Q: What is the target, and where does the binder sit on it? These are the starting sequences.

Target: MRSHRQLTVWQRAIELAFAIYDLTKHFPPDEHFGLTSQLRRAAVSIPSNIAEGQSRDTRGEFRHFLGISRGSLAELQTQLVLAKGLHLGDPTAIDNCESLATEVTLMLIALQNSLPKQ

Binder: SEELRRKSAEALEKKRAVVKKLREHGHGKVADEVEAAVEGAVAAGNLSVIEQRIYIMDQLLKAPPDFLESKAEFFVALFS

Predicted complex (target, then binder):
Amino acid sequence: MRSHRQLTVWQRAIELAFAIYDLTKHFPPDEHFGLTSQLRRAAVSIPSNIAEGQSRDTRGEFRHFLGISRGSLAELQTQLVLAKGLHLGDPTAIDNCESLATEVTLMLIALQNSLPKQ
Amino acid sequence: SEELRRKSAEALEKKRAVVKKLREHGHGKVADEVEAAVEGAVAAGNLSVIEQRIYIMDQLLKAPPDFLESKAEFFVALFS
């Protein structure tokens, strides 16, 4: 049975990924194999690893997959800084994506801290 | 199980609505991909996987037309 916290972080990660897909829809075609694909790959990885961790048998495994999601978040945040510096996409949408990424990061940290350390 | 059967039926009903919305807005290719991803999940019989697809299909049904295609592309990327 999934806890409310686990469901909430997964749902917020989905919202972040939607925002990334919406943002990158308007990136120029030159970025199709550049920042568009990189941002989208990181955005999909975050909820994928939360869900993978939730399906595992041990809390140590769950913590591990949450760590992978946090790594993907750090990658995505760096890529958003690059997109902003290159003036790609709507700047208001980039700011919204940055806020969502920070929120999901804080939720993942809280969830990891709620799990026993072995 | 009873819950698996119920959620499978719900997923298939929502699939039909999402696919119809996508085709009505000219997104037939991604509609086909969404259809395949949902049918694959139902065939595999994994309850949590089916529930995840239901959640995201609900968001697609609420999506404004301008971003419907990009949200559907995410669905396909997540579940393919």
């Amino acid at each position: 049975m999934r806890s409310h916290r686990q469901l909430t972080v997964w749902q917020r990660a989905i919202e972040l990924a939607f925002a990334i897909y919406d943002l990158t829809k308007h990136f120029p075609p030159d970025e199709h194999f550049g920042l568009t694909s990189q941002l989208r790959r990181a955005a999909v990885s975050i909820p994928s690893n939360i869900a993978e961790g939730q399906s595992r048998d041990t809390r140590g495994e769950f913590r591990h997959f949450l760590g992978i999601s946090r790594g993907s978040l750090a990658e995505l945040q760096t890529q958003l800084v690059l997109a902003k510096g290159l003036h790609l996409g709507d700047p208001t949408a980039i700011d919204n994506c940055e806020s969502l990424a920070t929120e999901v990061t804080l939720m993942l940290i809280a969830l990891q801290n709620s799990l026993p350390k072995q | 199980s009873e819950e698996l059967r119920r959620k499978s039926a719900e997923a298939l009903e929502k699939k039909r609505a999402v696919v119809k919305k996508l085709r009505e807005h000219g997104h037939g290719k991604v509609a086909d991909e969404v259809e395949a991803a949902v049918e694959g999940a139902v065939a595999a019989g994994n309850l949590s996987v089916i529930e995840q697809r239901i959640y995201i299909m609900d968001q697609l049904l609420k999506a404004p037309p301008d971003f419907l295609e990009s949200k559907a592309e995410f669905f396909v990327a997540l579940f393919s």

A: The target is a bacterial S23 ribosomal protein, or possibly one domain of it. Its site is a helical surface where Trp10, Ile14, Ala17, Phe18, Tyr21 and Val44 offer nonpolar packing, alongside the charged Asp22, Lys25 and Arg40. The 80-residue minibinder meets it with helices 3 and 4. Every structure and binding outcome here is computed from a modeled interface, not measured.

Q: True or false: F67T/L78M makes the design a weaker binder.

A: False, it is predicted to bind far more strongly. Both replacements are in helix 4. Leu78 rests against the target's Ser48, whereas the longer, flexible Met78 reaches its Trp10, Ile14 and Pro47. Thr67 keeps the contact Phe67 has with the target's Asp22, and a small polar side chain may suit that acidic neighbor better than an aromatic ring. This mutant cannot divide the credit, and both replacements enter the parent sequence, the best design so far.

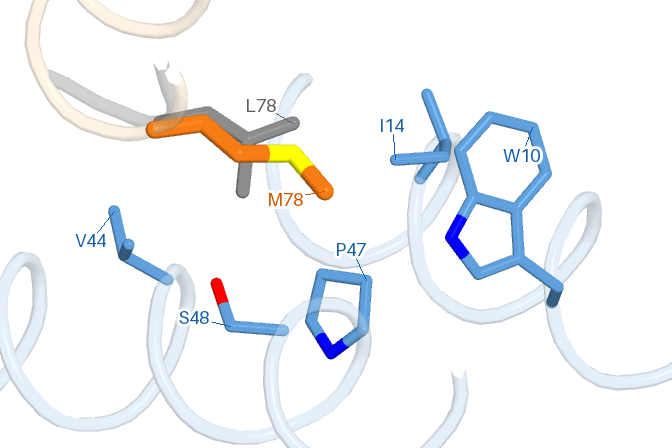
L78M is shown with the old side chain in gray, the new one in orange, and the target's Trp10, Ile14, Val44, Pro47 and Ser48 in blue. Only one of the repeated predictions is pictured each time, with dashes for its possible hydrogen bonds; a bond that most other predictions lack is treated as absent in the text.

Q: Estimate whether Y55D/K71M improves, impairs or maintains binding.

A: It likely impairs binding severely, so the parent sequence stays. Tyr55 in helix 3 lies across the target's Trp10, Gln11 and Ile14, while the short, charged Asp55 retains only Trp10. In helix 4, Met71 still touches the target's Phe18 but cannot form Lys71's salt bridge to Asp22, and the binder's Ser70 loses its hydrogen bond to that acid. Trading a broad ring for a charge beside nonpolar residues is a plausible cause, though neither replacement is isolated.

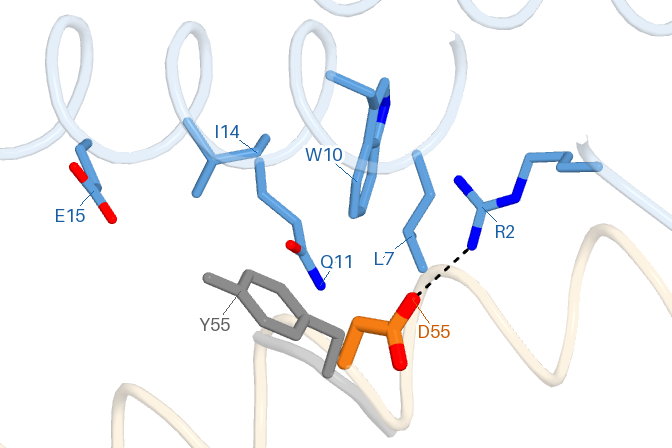
Y55D is shown near target residues including Trp10, Gln11, Ile14 and Glu15.

Q: Does D66E/K71R reduce the binder's affinity for the target?

A: No, it raises the predicted affinity, and both replacements are carried forward. Each lengthens a helix 4 side chain while keeping its charge. Glu66 preserves the backbone hydrogen bond to the target's Lys25, and Arg71 preserves the contact with its Phe18 and the salt bridge to its Asp22. Elsewhere, the binder's Leu60 comes to rest on Phe18, while its Ser70 gives up the hydrogen bond to Asp22. A better fit around Phe18 may explain the pair's gain.

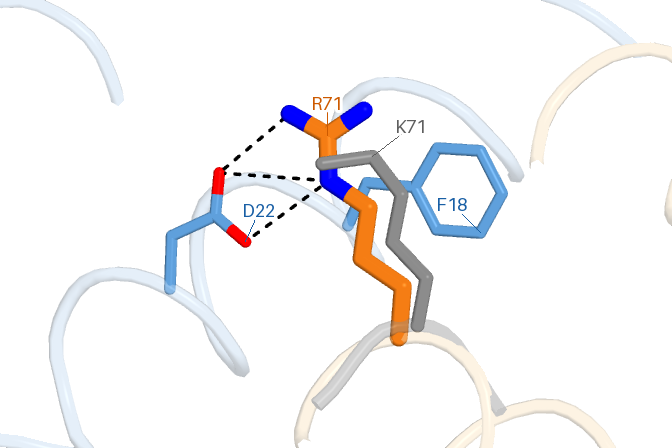
K71R is shown with the target's Phe18 and Asp22.

Q: Does R71M/F74A render the binder less effective?

A: Yes, far less effective in the prediction, and the mutant is dropped. Phe74 in helix 4 nestles among the target's Ile14, Ala17, Phe18, Tyr21 and Val44, but Ala74 reaches only Phe18 and Tyr21. Met71 stays on Phe18 and loses the salt bridge to Asp22. The binder's Tyr55, Leu60 and Thr67 also part from Ile14, Phe18 and Asp22, respectively. Removing the ring probably hollows out the nonpolar center of the interface, although R71M may contribute.

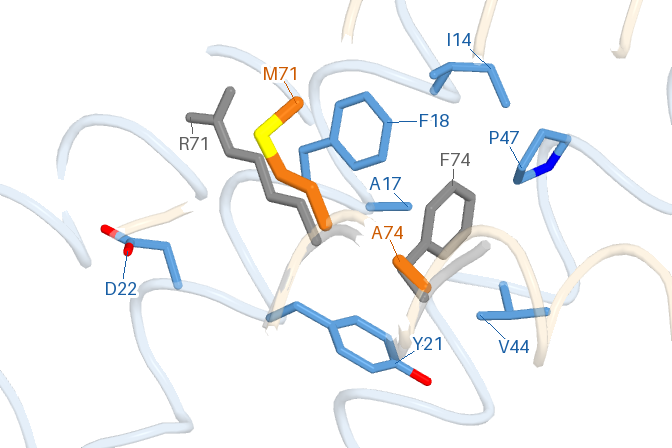
R71M/F74A is shown among target residues including Ile14, Phe18, Tyr21, Asp22 and Val44.

Q: Can you tell me if Q59V makes this a weaker binder?

A: Yes, a much weaker one by prediction, so Gln59 stays. This helix 3 glutamine lies against the target's Phe18. With valine there is no reliable placement of the binder, so new contacts cannot be read. Valine branches close to the backbone and is less comfortable in a helix, which could disturb the local fit.

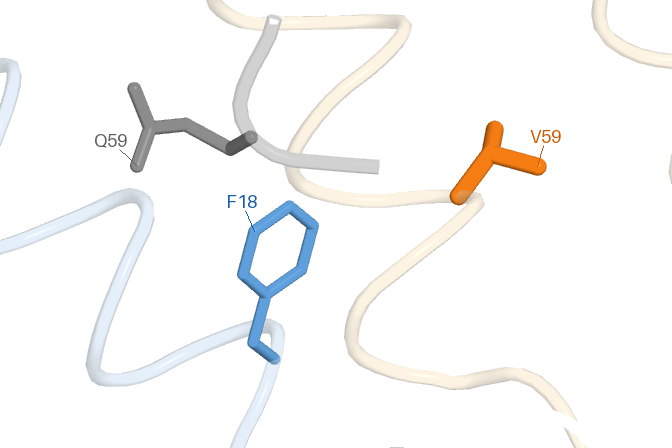
Q59V is overlaid on the parent sequence's pose beside the target's Phe18.

Q: True or false: R53Q weakens binding.

A: False, modeled binding becomes stronger, and Gln53 joins the parent sequence. Neither arginine nor glutamine at this helix 3 position touches the target consistently. Meanwhile, the binder's Tyr55 loses contact with the target's Ile14, and its Met78 with the target's Trp10. The contacts do not explain the improvement.

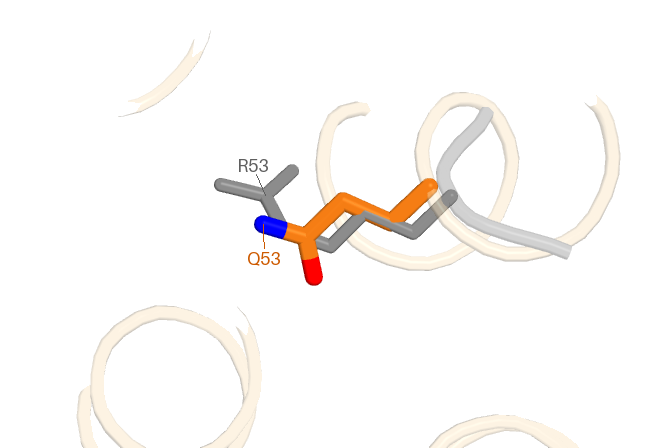
R53Q is shown with no target residue close enough to draw.

Q: Would you estimate that Q59N/M78A improves, impairs or maintains binding?

A: It likely maintains binding, and without a gain the parent sequence is kept. Asn59, a shorter amide, still meets the target's Phe18. Met78 by now sits against the target's Ile14, Val44 and Pro47, whereas Ala78 only grazes Val44. The binder's Tyr55 regains Ile14 as its Leu60 leaves Phe18. Unless these changes offset each other, methionine's packing matters less than its reach suggests.

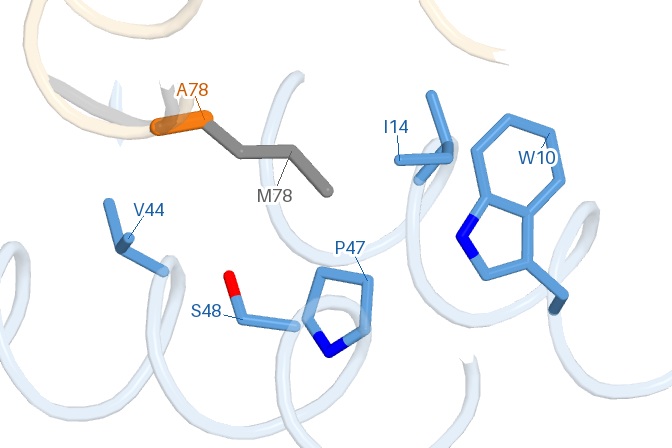
M78A is shown with the target's Trp10, Ile14, Val44, Pro47 and Ser48.

Q: Does E73K reduce affinity?

A: No, computed affinity stays about as it is, and the replacement is not adopted. Glu73 in helix 4 leans on the target's Tyr21 and forms a salt bridge with its Arg40. Lys73 keeps the Tyr21 contact but loses the bridge. Since even charge reversal is tolerated, that ion pair appears to add little, as is common where water competes for the charges.

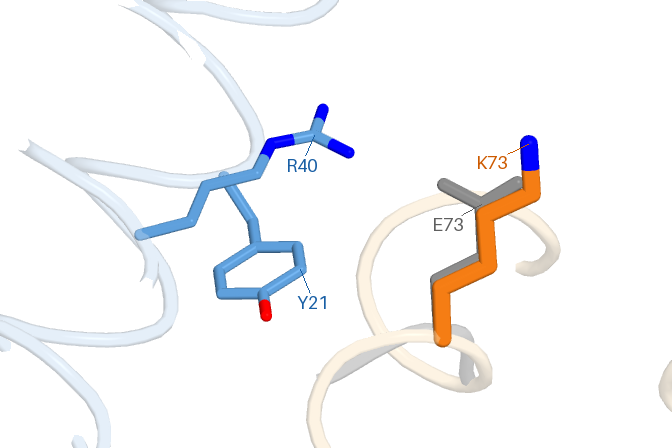
E73K is shown with the target's Tyr21 and Arg40.

Q: Does R71G make the binder less effective at binding the target?

A: No, it is predicted to be about equally effective, and Arg71 remains. Glycine gives up the salt bridge to the target's Asp22 and merely brushes its Phe18, while the binder's Tyr55 recovers the target's Ile14. This bridge also looks dispensable. That points toward Y55D and F74A as the causes of the earlier paired losses, though methionine at position 71 could carry a cost of its own.

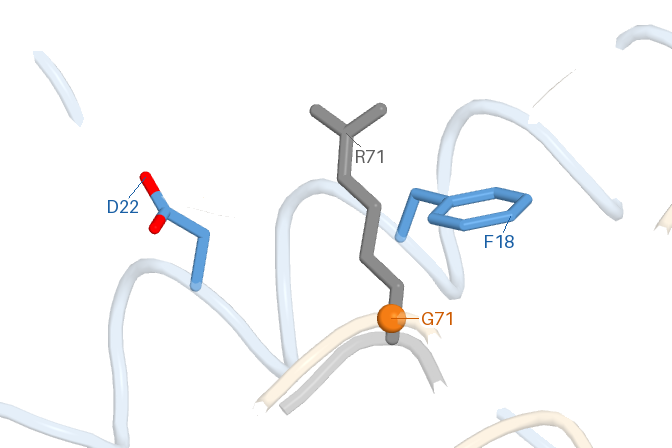
R71G is shown with the target's Phe18 and Asp22.

Q: Estimate the effect of G28E/G40A: is binding improved, impaired or maintained?

A: Likely maintained, and neither replacement is kept. Both positions lie in helix 2, with no lasting target contact before or after. Replacing glycine often steadies a helix, but no such benefit shows in predicted binding.

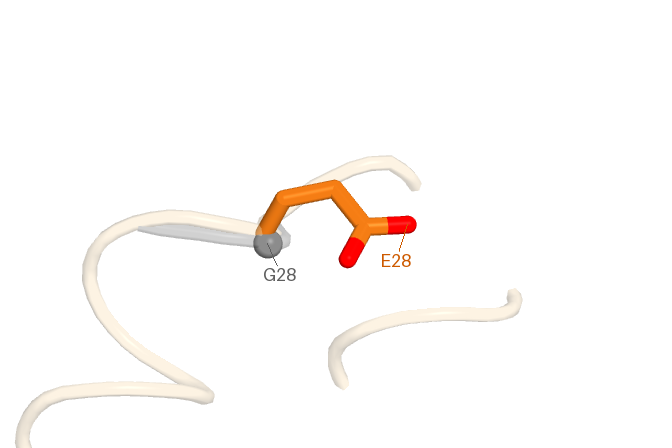
G28E is shown with no target residue near enough to include.

Q: I wonder whether Q52L makes this a weaker binder.

A: Yes, it is expected to be far weaker, and the mutant is discarded. Gln52 in helix 3 rests on the target's Trp10, but the leucine mutant yields no dependable bound arrangement. Leucine might seem a natural partner for tryptophan, yet its forked aliphatic shape may fit that ring less well than a side chain with a flat end. Without contacts to inspect, this is conjecture.

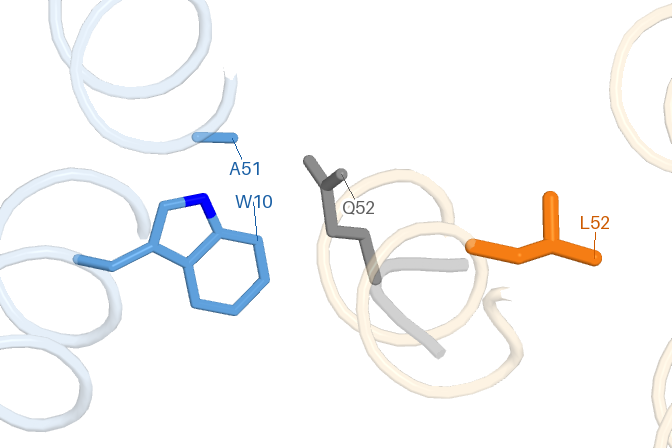
Q52L is overlaid on the parent sequence's pose beside the target's Trp10 and Ala51.

Q: True or false: E66Q/M78L makes the binder weaker.

A: False, predicted binding barely shifts, and the parent sequence stands. Gln66 holds the same backbone hydrogen bond to the target's Lys25. Leu78 returns to the target's Ser48, giving up methionine's contacts with Ile14, Val44 and Pro47. This hints that F67T matters more in the first mutant's gain, though the surrounding sequence differs and F67T is not isolated.

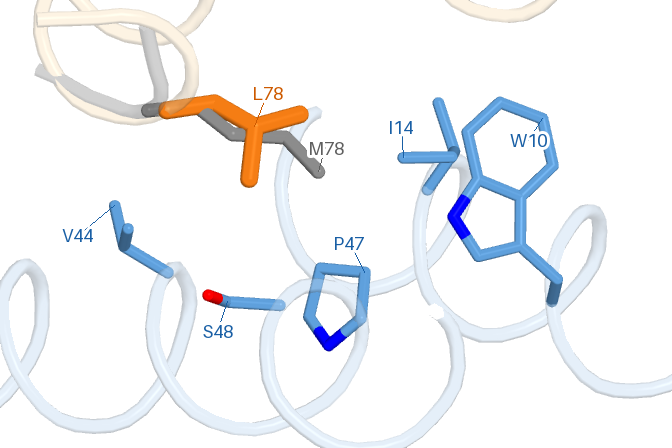
M78L is shown with the target's Trp10, Ile14, Val44, Pro47 and Ser48.

Q: Does E51D lower the binder's affinity?

A: No, it leaves modeled affinity essentially unchanged, and Glu51 stays. The replacement shortens an acidic side chain in helix 3. Neither version engages the target steadily, so there seems little to gain or lose.

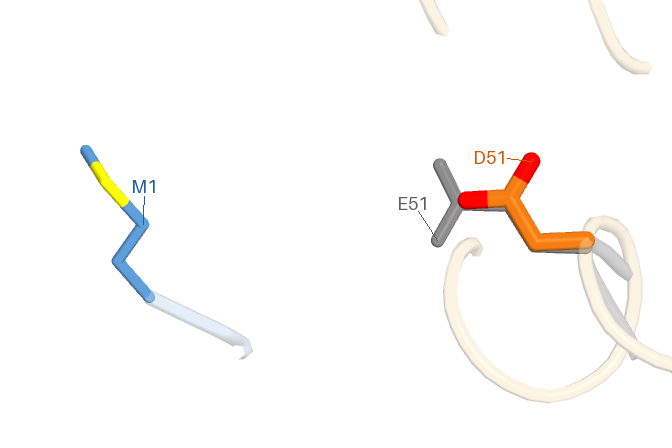
E51D is shown with the target's Met1.

Q: Does E66L render the binder less effective?

A: No, it is computed to bind about as well, and Glu66 is retained. Leucine removes the charge, yet the hydrogen bond to the target's Lys25 survives. That bond uses the backbone, which probably explains why acidic, amide and nonpolar side chains all support it.

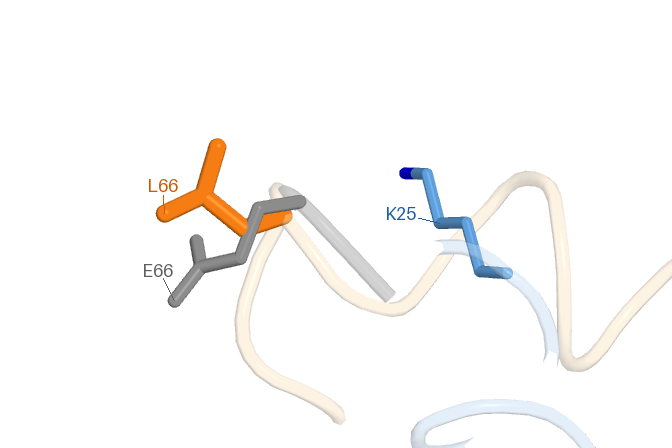
E66L is shown with the target's Lys25.

Q: Could you say whether E51V/Q52W makes this a weaker binder?

A: Not weaker, just about equivalent in the prediction, so it is not carried forward. Val51 faintly touches the target's Arg2, where Glu51 has no stable contact. Trp52 keeps glutamine's contact with the target's Trp10 and adds its Ala51, while the binder's Met78 slips off Val44. A flat ring may stand in for a flat amide better than leucine does, although Val51 could also be compensating.

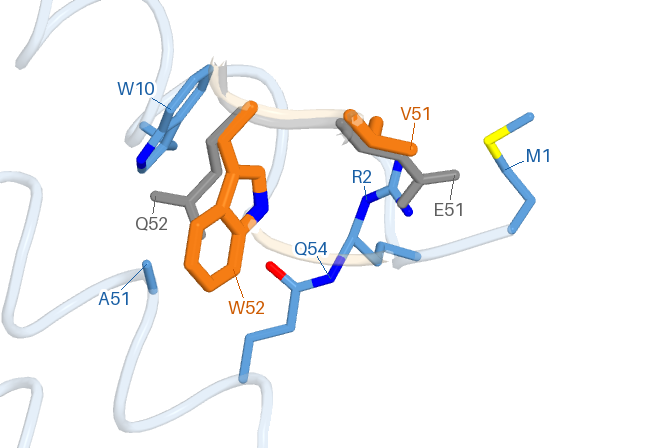
E51V/Q52W is shown near target residues including Arg2, Trp10 and Ala51.

Q: True or false: A77I weakens binding to the target.

A: False, expected binding hardly moves, and Ala77 stays. This helix 4 alanine only skims the target's Tyr21 and Val44. The bulkier Ile77 settles against Val44, but the binder's Met78 loses that same residue, so one contact may simply replace another.

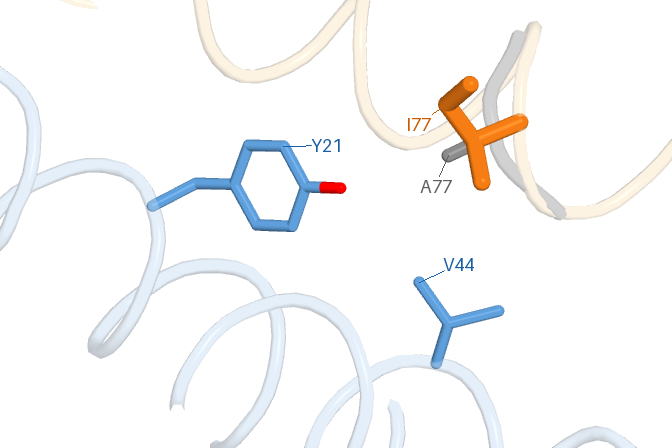
A77I is shown with the target's Tyr21 and Val44.

Q: Which design is best overall?

A: The one carrying R53Q/D66E/F67T/K71R/L78M. It is predicted to bind far better than the starting design, and its interface is modeled with confidence.

Final sequence: SEELRRKSAEALEKKRAVVKKLREHGHGKVADEVEAAVEGAVAAGNLSVIEQQIYIMDQLLKAPPETLESRAEFFVAMFS

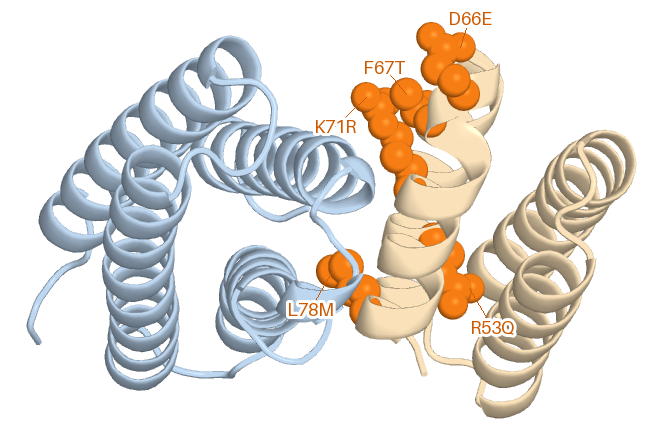
The final complex is shown with the target in pale blue, the binder in pale orange, and side chains that differ from the start as orange spheres.

Q: What does this target want from a binder?

A: The predictions favor close coverage of its nonpolar surface by helices 3 and 4. The binder's Phe74 supplies a large ring among the target's Ile14, Ala17, Phe18, Tyr21 and Val44, and Tyr55 supplies another against Trp10 and Gln11. The binder's Ile56 and Leu60 add nonpolar packing around Phe18, though neither is varied. Binder position 59 appears to suit an amide beside Phe18, and position 52 a flat-ended side chain beside Trp10.

The predictions also favor Gln53, for reasons the contacts leave open, along with the pairs Thr67/Met78 and Glu66/Arg71. Even so, binder positions 66, 71, 73, 77 and 78 accept quite different side chains, and the salt bridge to either the target's Asp22 or its Arg40 can go at little predicted cost. The replacements to avoid are Q59V and Q52L and, on the evidence of paired mutants, those that strip the ring from Tyr55 or Phe74.